# Mutations in a minibinder against a putative NUDIX hydrolase

The target is a putative NUDIX family hydrolase from Alphaproteobacteria.

Target sequence: MSDSRRFPAQPLLGVSILCHRGDRVLLVRRGKQPFLGHWSLPGGLVELGETLRAAAERELLEETGVTAHLEGPVDVVDLIERGADGRIDAHFVLAVYTGPHSAGEPRAGDDADATAFVALDDLDALQTTPGTPARIRRLLGAG

Starting binder sequence: MSEIREITYEEKQELLEELREEMDGWHYDYIDGNFPVYFEEDGEVVAVIYESDGKYFIERYPRQ

Computed backbone of the complex, before any changes:
């Protein structure tokens, strides 16, 4: 199984987490390409047998070392890549969870090389993956 | 230093076809609601195609 995300037999299911503390949101810095060194929201694939909530809680803890009182999904996004021949090259369904930080100090996990609570006013000064600040603001309703 | 170029949808489709044939591998990833596809040569990522705000881009990484 080299890459189950391309030419899938069925949609892949994932989660993304917006954990906040005051006016700050928890981000992770990518430790590998593409977008090495770019900050993004924690997230990952749902594993067989997990609820969406359990996957969100697990990914948050694994990537950042913190827990949160997550509610959701607050957004569900269809991500579909169609090739010119009409074949589905990739298909992903993302469930977004949000909530306040509850415990733990941010420390980078398996796939991230850094994590931090970042103030909303500082997002545009940070090197983020494409579209991340706008997505965060939309999820928080500040836009 | 990477180089970023905005591309049309038609250019994206042409580049996908060309790079899939040229490169040793390619993979999709998920990043904050985006599905970038990245291309490898000799175990290194050399290009990524992604979408942002309804526009398409290719970013190329210089080799070492």
């Amino acid at each position: 199984m080299s890459d189950s995300r391309r030419f899938p037999a069925q949609p892949l299911l994932g989660v993304s987490i917006l954990c906040h503390r005051g006016d700050r949101v928890l981000l992770v810095r990518r430790g590998k390409q593409p977008f090495l060194g770019h900050w993004s929201l924690p997230g990952g694939l749902v594993e067989l047998g997990e609820t969406l909530r359990a996957a969100a809680e697990r990914e948050l803890l694994e990537e950042t070392g913190v827990t949160a009182h997550l509610e959701g999904p607050v957004d569900v996004v269809d991500l579909i890549e169609r090739g010119a021949d009409g074949r589905i090259d990739a298909h992903f369904v993302l469930a977004v969870y949000t909530g306040p930080h509850s415990a733990g100090e941010p420390r980078a996990g398996d796939d991230a090389d850094a994590t931090a609570f970042v103030a909303l006013d500082d997002l545009d000064a940070l090197q983020t993956t494409p579209g991340t600040p706008a997505r965060i603001r939309r999820l928080l309703g500040a836009g | 230093m990477s180089e970023i170029r905005e591309i049309t949808y038609e250019e994206k489709q042409e580049l996908l076809e060309e790079l899939r044939e040229e490169m040793d591998g390619w993979h999709y990833d998920y990043i904050d609601g985006n599905f970038p596809v990245y291309f490898e040569e000799d175990g290194e990522v050399v290009a990524v195609i992604y979408e942002s705000d309804g526009k398409y881009f290719i970013e190329r990484y210089p080799r070492q």

All structures and outcomes are computational predictions, with no laboratory measurement behind them.

## Trial 1

The binder mutations are leucine 16 to lysine and phenylalanine 35 to valine. Helical Leu16 grazes target Glu81, while loop residue Phe35 rests against target Leu79, Ala90 and Phe92. Predicted binding with these mutations improves greatly, and the variant becomes the parent sequence.

Lys16 forms salt bridges with target Glu81 and Asp89, and Val35 still meets target Leu79 and Phe92. Charge complementarity and reduced bulk may both contribute.

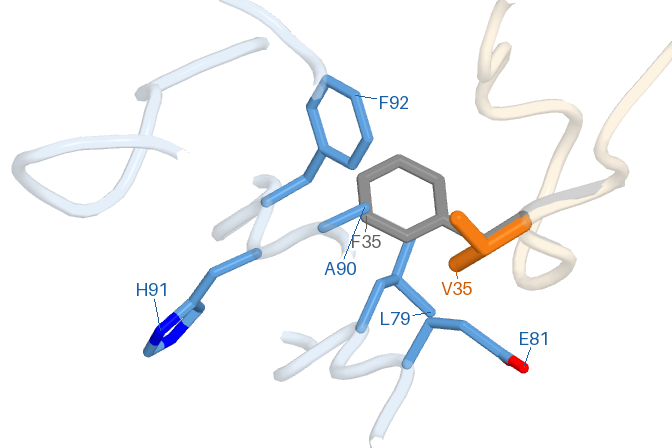
Phenylalanine 35 (gray) to valine (orange), with target Leu79, Ala90 and Phe92 (blue). Only one of the repeated predictions is pictured each time, with dashes for its possible hydrogen bonds; some don't hold up in repeat predictions, and the text doesn't count them.

## Trial 2

This trial changes lysine 12 to histidine and tryptophan 26 to lysine. Helical Lys12 pairs with target Glu81. Trp26, in strand 2, lies against target Arg6 and Phe7, with a backbone hydrogen bond to the arginine. Where these mutations are made, predicted affinity falls sharply, and the parent sequence stays.

The variant cannot be placed reliably on the target. Loss of a salt bridge and of aromatic packing are plausible causes.

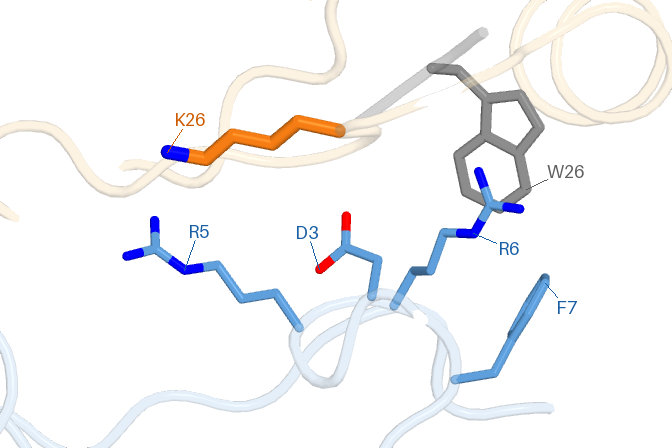
Tryptophan 26 to lysine, overlaid on the parent pose beside target Arg6 and Phe7.

## Trial 3

The mutations are lysine 16 to tyrosine and tyrosine 50 to leucine. Lys16 bridges target Glu81 and Asp89; Tyr50, in strand 4, covers target Phe35 and Pro130. Relative to the parent sequence, computed affinity decreases greatly, and neither mutation is kept.

Tyr16 touches the same acids and hydrogen-bonds to target Asp89, while Leu50 keeps the tyrosine's partners. The missing positive charge probably matters, although a smaller residue 50 may also pack less well.

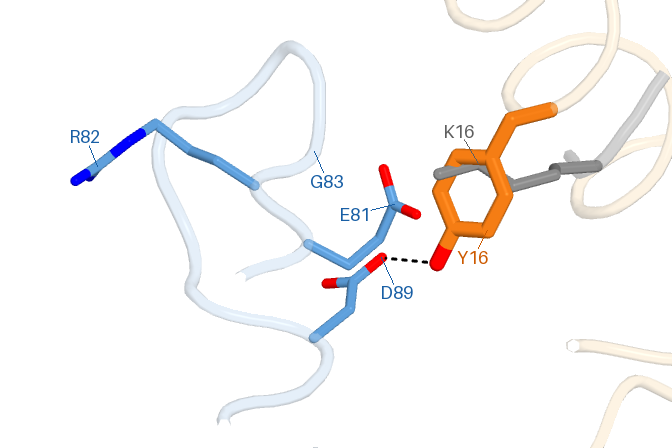
Lysine 16 to tyrosine, with target Glu81 and Asp89.

## Trial 4

Lysine 12 to tyrosine accompanies valine 35 to phenylalanine. Lys12 pairs with target Glu81, and Val35 contacts target Leu79 and Phe92. Modelled binding with this pair worsens markedly, so it is dropped.

Tyr12 replaces the salt bridge with a hydrogen bond and packing, and binder Phe35 extends to target Glu81 and Ala90. Lost charge or excess bulk could be responsible.

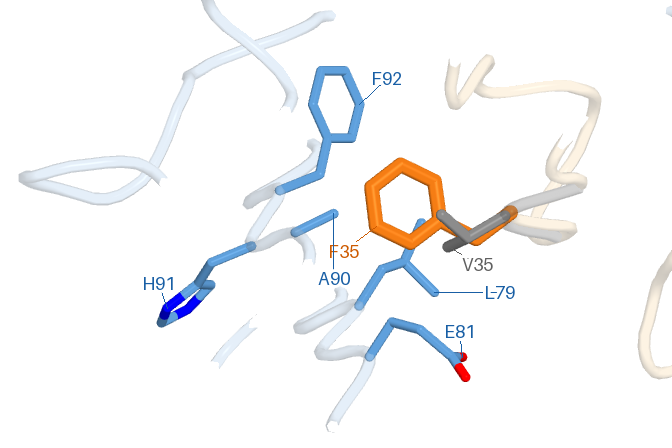
Valine 35 to phenylalanine, with target Leu79, Glu81, Ala90 and Phe92.

## Trial 5

The mutations are glutamine 13 to leucine and asparagine 34 to glycine. Helical Gln13 touches target Gly83 and Ala84 and hydrogen-bonds to the target Arg82 backbone. Loop residue Asn34 skims target Leu79 and Pro130. Where both are mutated, predicted affinity climbs, giving a new parent sequence.

Leu13 keeps the packing without the hydrogen bond. Gly34 makes little contact, but nearby Asp32 gains a salt bridge with target Arg135, suggesting that glycine lets the loop settle more favorably.

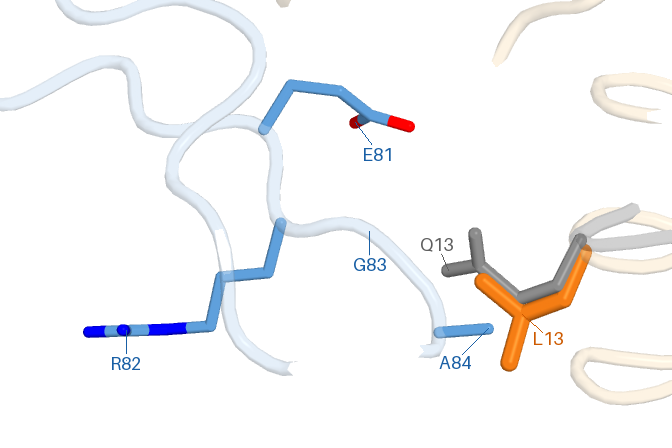
Glutamine 13 to leucine, with target Arg82, Gly83 and Ala84.

## Trial 6

Tyrosine 30 to valine accompanies serine 52 to glutamate. Loop residue Tyr30 sits among target Gly44, Leu45, Leu79, Phe92 and Leu94, hydrogen-bonding to the Leu45 backbone. Ser52, in strand 4, touches target Pro130. Computed affinity is roughly maintained relative to the parent sequence, which is retained.

Val30 reaches only target Phe92 and Leu94, and Glu52 still meets the proline. The remaining hydrophobic packing may suffice, unless Glu52 offsets a loss.

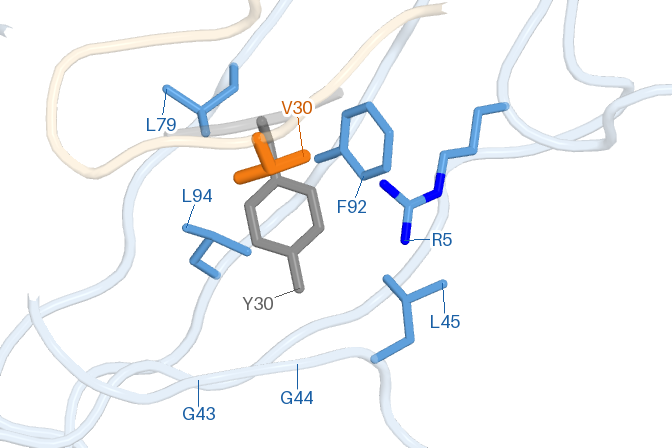
Tyrosine 30 to valine, with target Leu45, Phe92 and Leu94.

## Trial 7

The mutations are arginine 20 to threonine and glutamate 51 to valine. Helical Arg20 pairs with target Asp89; Glu51, in strand 4, scarcely reaches target Pro130. Predicted binding with these mutations worsens greatly, and both are discarded.

Thr20 has no stable target partner, Val51 remains peripheral, and binder Asp32 leaves target Leu41. The lost salt bridge is a likely contributor.

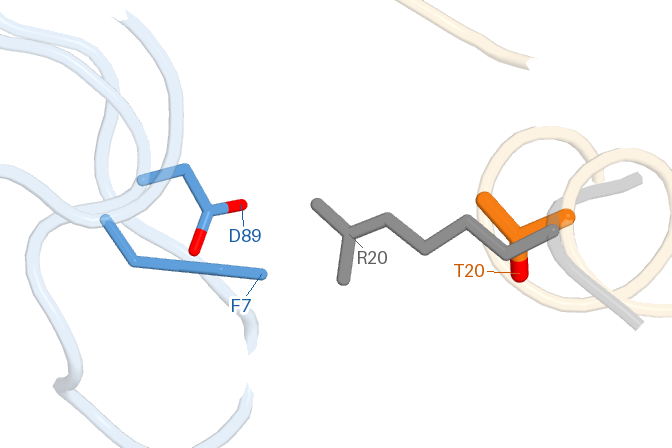
Arginine 20 to threonine, with target Phe7 and Asp89.

## Trial 8

This trial changes valine 35 to tyrosine and tyrosine 38 to methionine. Val35 contacts target Leu79, Glu81 and Phe92; Tyr38, in strand 3, rests on target Pro34. Where these mutations are made, modelled affinity drops steeply, and the parent sequence stays.

Tyr35 keeps the hydrophobic partners and Met38 the proline, but binder Asp29 loses its salt bridge with target Arg30. As in trial 4, a ring at position 35 may disturb the loop, though neither trial isolates it.

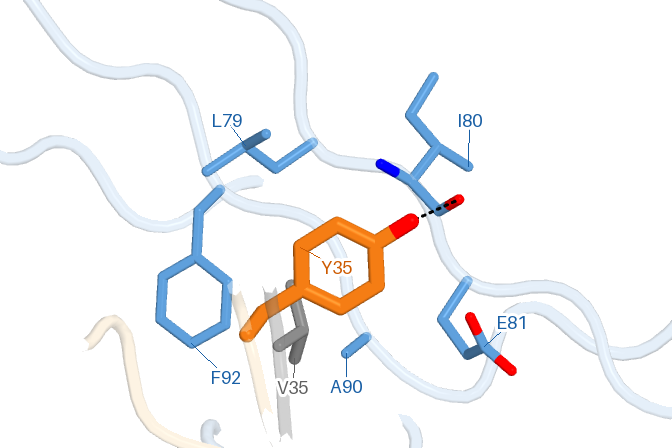
Valine 35 to tyrosine, with target Leu79, Glu81 and Phe92.

## Trial 9

The mutations are tyrosine 28 to lysine and tyrosine 61 to asparagine. Tyr28, in strand 2, contacts target Arg6, Glu81, Asp89 and Ala90; Tyr61, in strand 5, hydrogen-bonds to target Gln33. Against the parent sequence, predicted affinity decreases greatly, and neither mutation is kept.

Lys28 still reaches target Arg6, Asp89 and Ala90, but Asn61 disengages. Salt bridges to target Arg5 and Arg135 also disappear, so the tyrosines may help seat the wider interface.

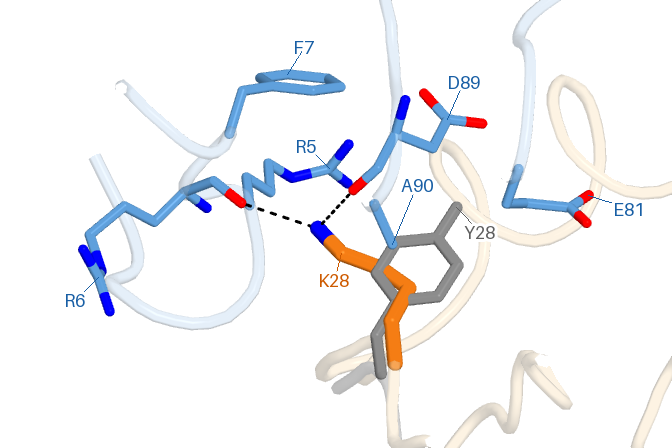
Tyrosine 28 to lysine, with target Arg6, Asp89 and Ala90.

## Trial 10

Tyrosine 9 to alanine accompanies valine 48 to tryptophan. Helical Tyr9 brushes target Arg82; Val48, in strand 4, meets target Pro34 and Phe35. Computed binding with this pair worsens, and it is set aside.

Ala9 makes no lasting contact, and Trp48 finds no new partners. Binder Asp32 shifts from target Leu41 toward Gly131, perhaps an indirect effect of the added bulk.

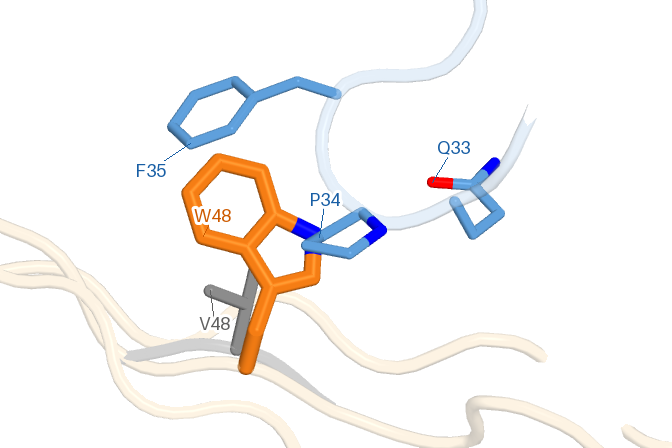
Valine 48 to tryptophan, with target Pro34 and Phe35.

## Trial 11

The mutations are glycine 34 to methionine and tyrosine 61 to histidine. Gly34 grazes target Leu79, while Tyr61 leans on target Gln33 and hydrogen-bonds to it. Where both are mutated, predicted affinity declines, so the parent sequence stands.

Met34 gains packing against target Phe35 and Pro130, but His61 hardly reaches the glutamine. Losing that hydrogen bond, or glycine's flexibility, may outweigh the gain.

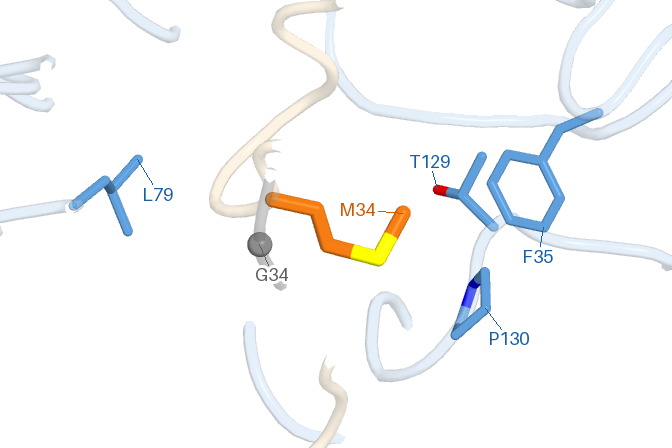
Glycine 34 to methionine, with target Phe35, Leu79 and Pro130.

## Trial 12

Lysine 16 to histidine accompanies tryptophan 26 to tyrosine. Lys16 engages target Glu81, Asp89 and the Arg82 backbone; Trp26 covers target Arg6 and Phe7. Modelled affinity decreases relative to the parent sequence, which is retained.

His16 only skims target Asp89, which also loses its salt bridge with binder Arg20. Tyr26 keeps target Arg6 but not Phe7. Weaker charge pairing and a smaller ring could each contribute.

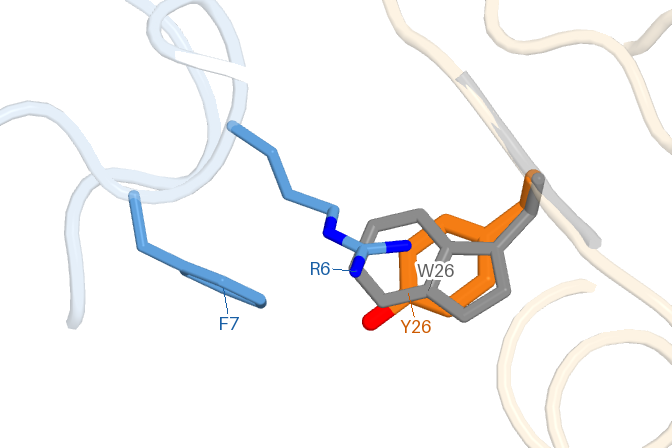
Tryptophan 26 to tyrosine, with target Arg6 and Phe7.

## Trial 13

The mutations are proline 36 to tyrosine and valine 45 to methionine. Loop residue Pro36 touches target Phe35; Val45, in strand 4, touches target Gln33. Predicted binding with these mutations holds about level, and they are not adopted.

Both new residues add contact with target Pro34. Tyr36 hydrogen-bonds to target Arg30, which loses its salt bridge with binder Asp29, so gains and losses may cancel.

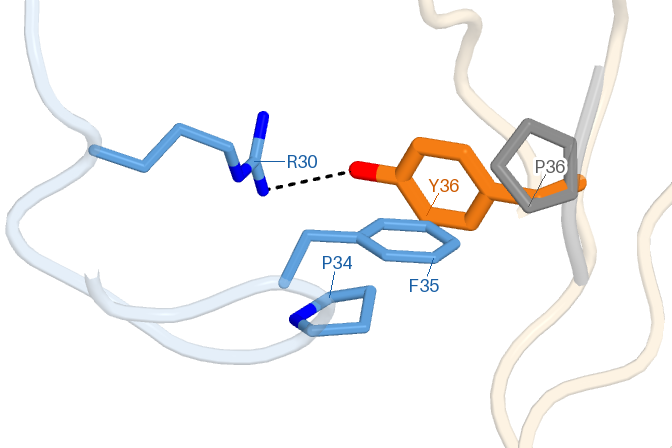
Proline 36 to tyrosine, with target Arg30, Pro34 and Phe35.

## Trial 14

This trial changes arginine 20 to asparagine and tryptophan 26 to tyrosine. Arg20 pairs with target Asp89, and Trp26 lies against target Arg6 and Phe7. Where these mutations are made, computed affinity falls sharply, and both are dropped.

Asn20 merely brushes target Arg6, and Tyr26 again misses target Phe7. As in trial 7, a short neutral residue appears to be a poor substitute for Arg20.

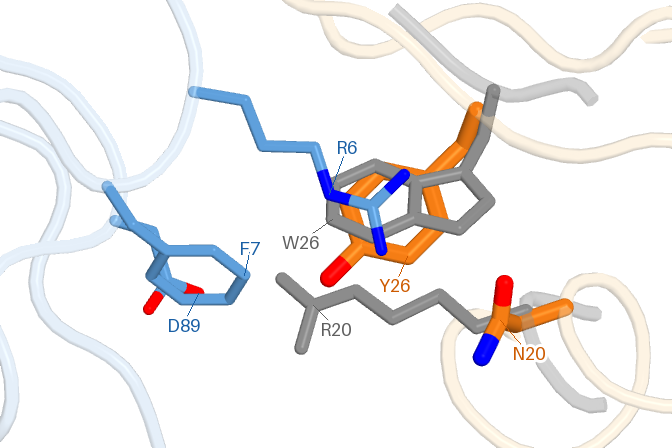
Tryptophan 26 to tyrosine and arginine 20 to asparagine, with target Arg6, Phe7 and Asp89.

## Trial 15

The loop mutations are aspartate 29 to glutamine and tyrosine 30 to glycine. Asp29 bridges target Arg5 and Arg30; Tyr30 occupies the hydrophobic patch around target Phe92 and Leu94. Predicted affinity decreases greatly from that of the parent sequence, which stays.

Both new residues make only marginal contact, and binder Ile31 leaves target Phe35. The loss probably reflects missing salt bridges, removal of the packing that valine preserves in trial 6, or both.

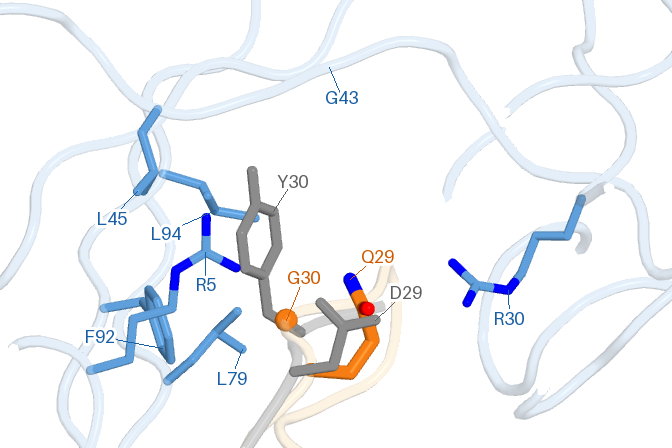
Tyrosine 30 to glycine and aspartate 29 to glutamine, with target Arg5, Arg30, Phe92 and Leu94.

## Trial 16

Leucine 13 to glutamine, a reversion, accompanies aspartate 32 to glutamate. Leu13 touches target Gly83 and Ala84. Loop residue Asp32 hydrogen-bonds to target Leu41 and Thr132 and pairs with target Arg135. Modelled binding with these mutations improves, and both are kept.

Gln13 regains its hydrogen bond to the target Arg82 backbone. Glu32 lies along target Leu41, Gly131, Thr132 and Arg135, keeping a backbone hydrogen bond to the arginine but no salt bridge. The restored bond or glutamate's longer reach may explain the gain.

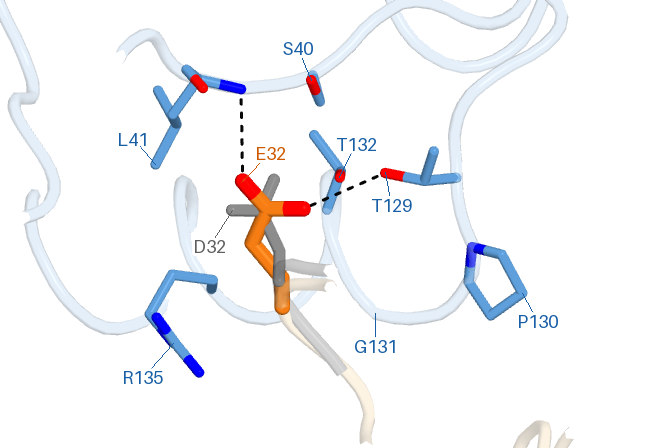
Aspartate 32 to glutamate, with target Leu41, Gly131, Thr132 and Arg135.

## Final design and target preferences

The trial 16 variant ranks highest, with far better predicted binding than the start. It differs from the start at Lys16, Glu32, Gly34 and Val35.

Final binder sequence: MSEIREITYEEKQELKEELREEMDGWHYDYIEGGVPVYFEEDGEVVAVIYESDGKYFIERYPRQ

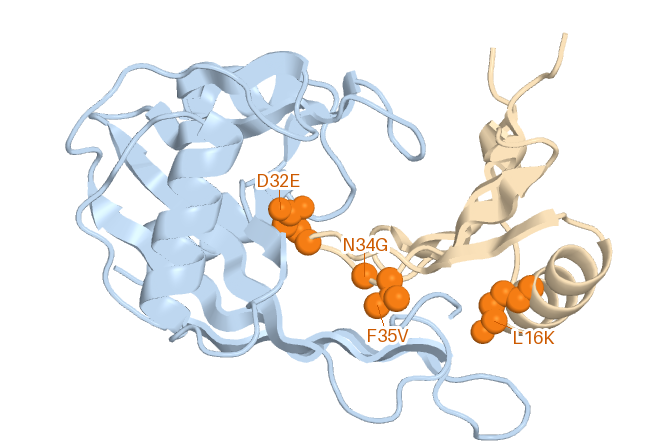
The final complex, with the target pale blue, the binder pale orange and side chains that differ from the start as orange spheres.

Because all mutations come in pairs, preferences at single positions are inferences. The predictions favor long, positively charged side chains at binder positions 12, 16 and 20, facing target Glu81 and Asp89, and an acid at 29, facing target Arg5 and Arg30. They also favor keeping the binder's aromatics: Trp26 and Tyr28 near target Arg6, and Tyr38, Tyr50 and Tyr61 along the target loop from Gln33 to Phe35.

In the binder's central loop, the favored pattern is hydrophobic packing at 30, possibly glutamate at 32, glycine at 34 and a compact valine at 35 against target Leu79 and Phe92. The predictions argue against neutralizing the charges at 12, 16, 20 or 29, removing the side chain at 30, or placing large rings at 35 or 48.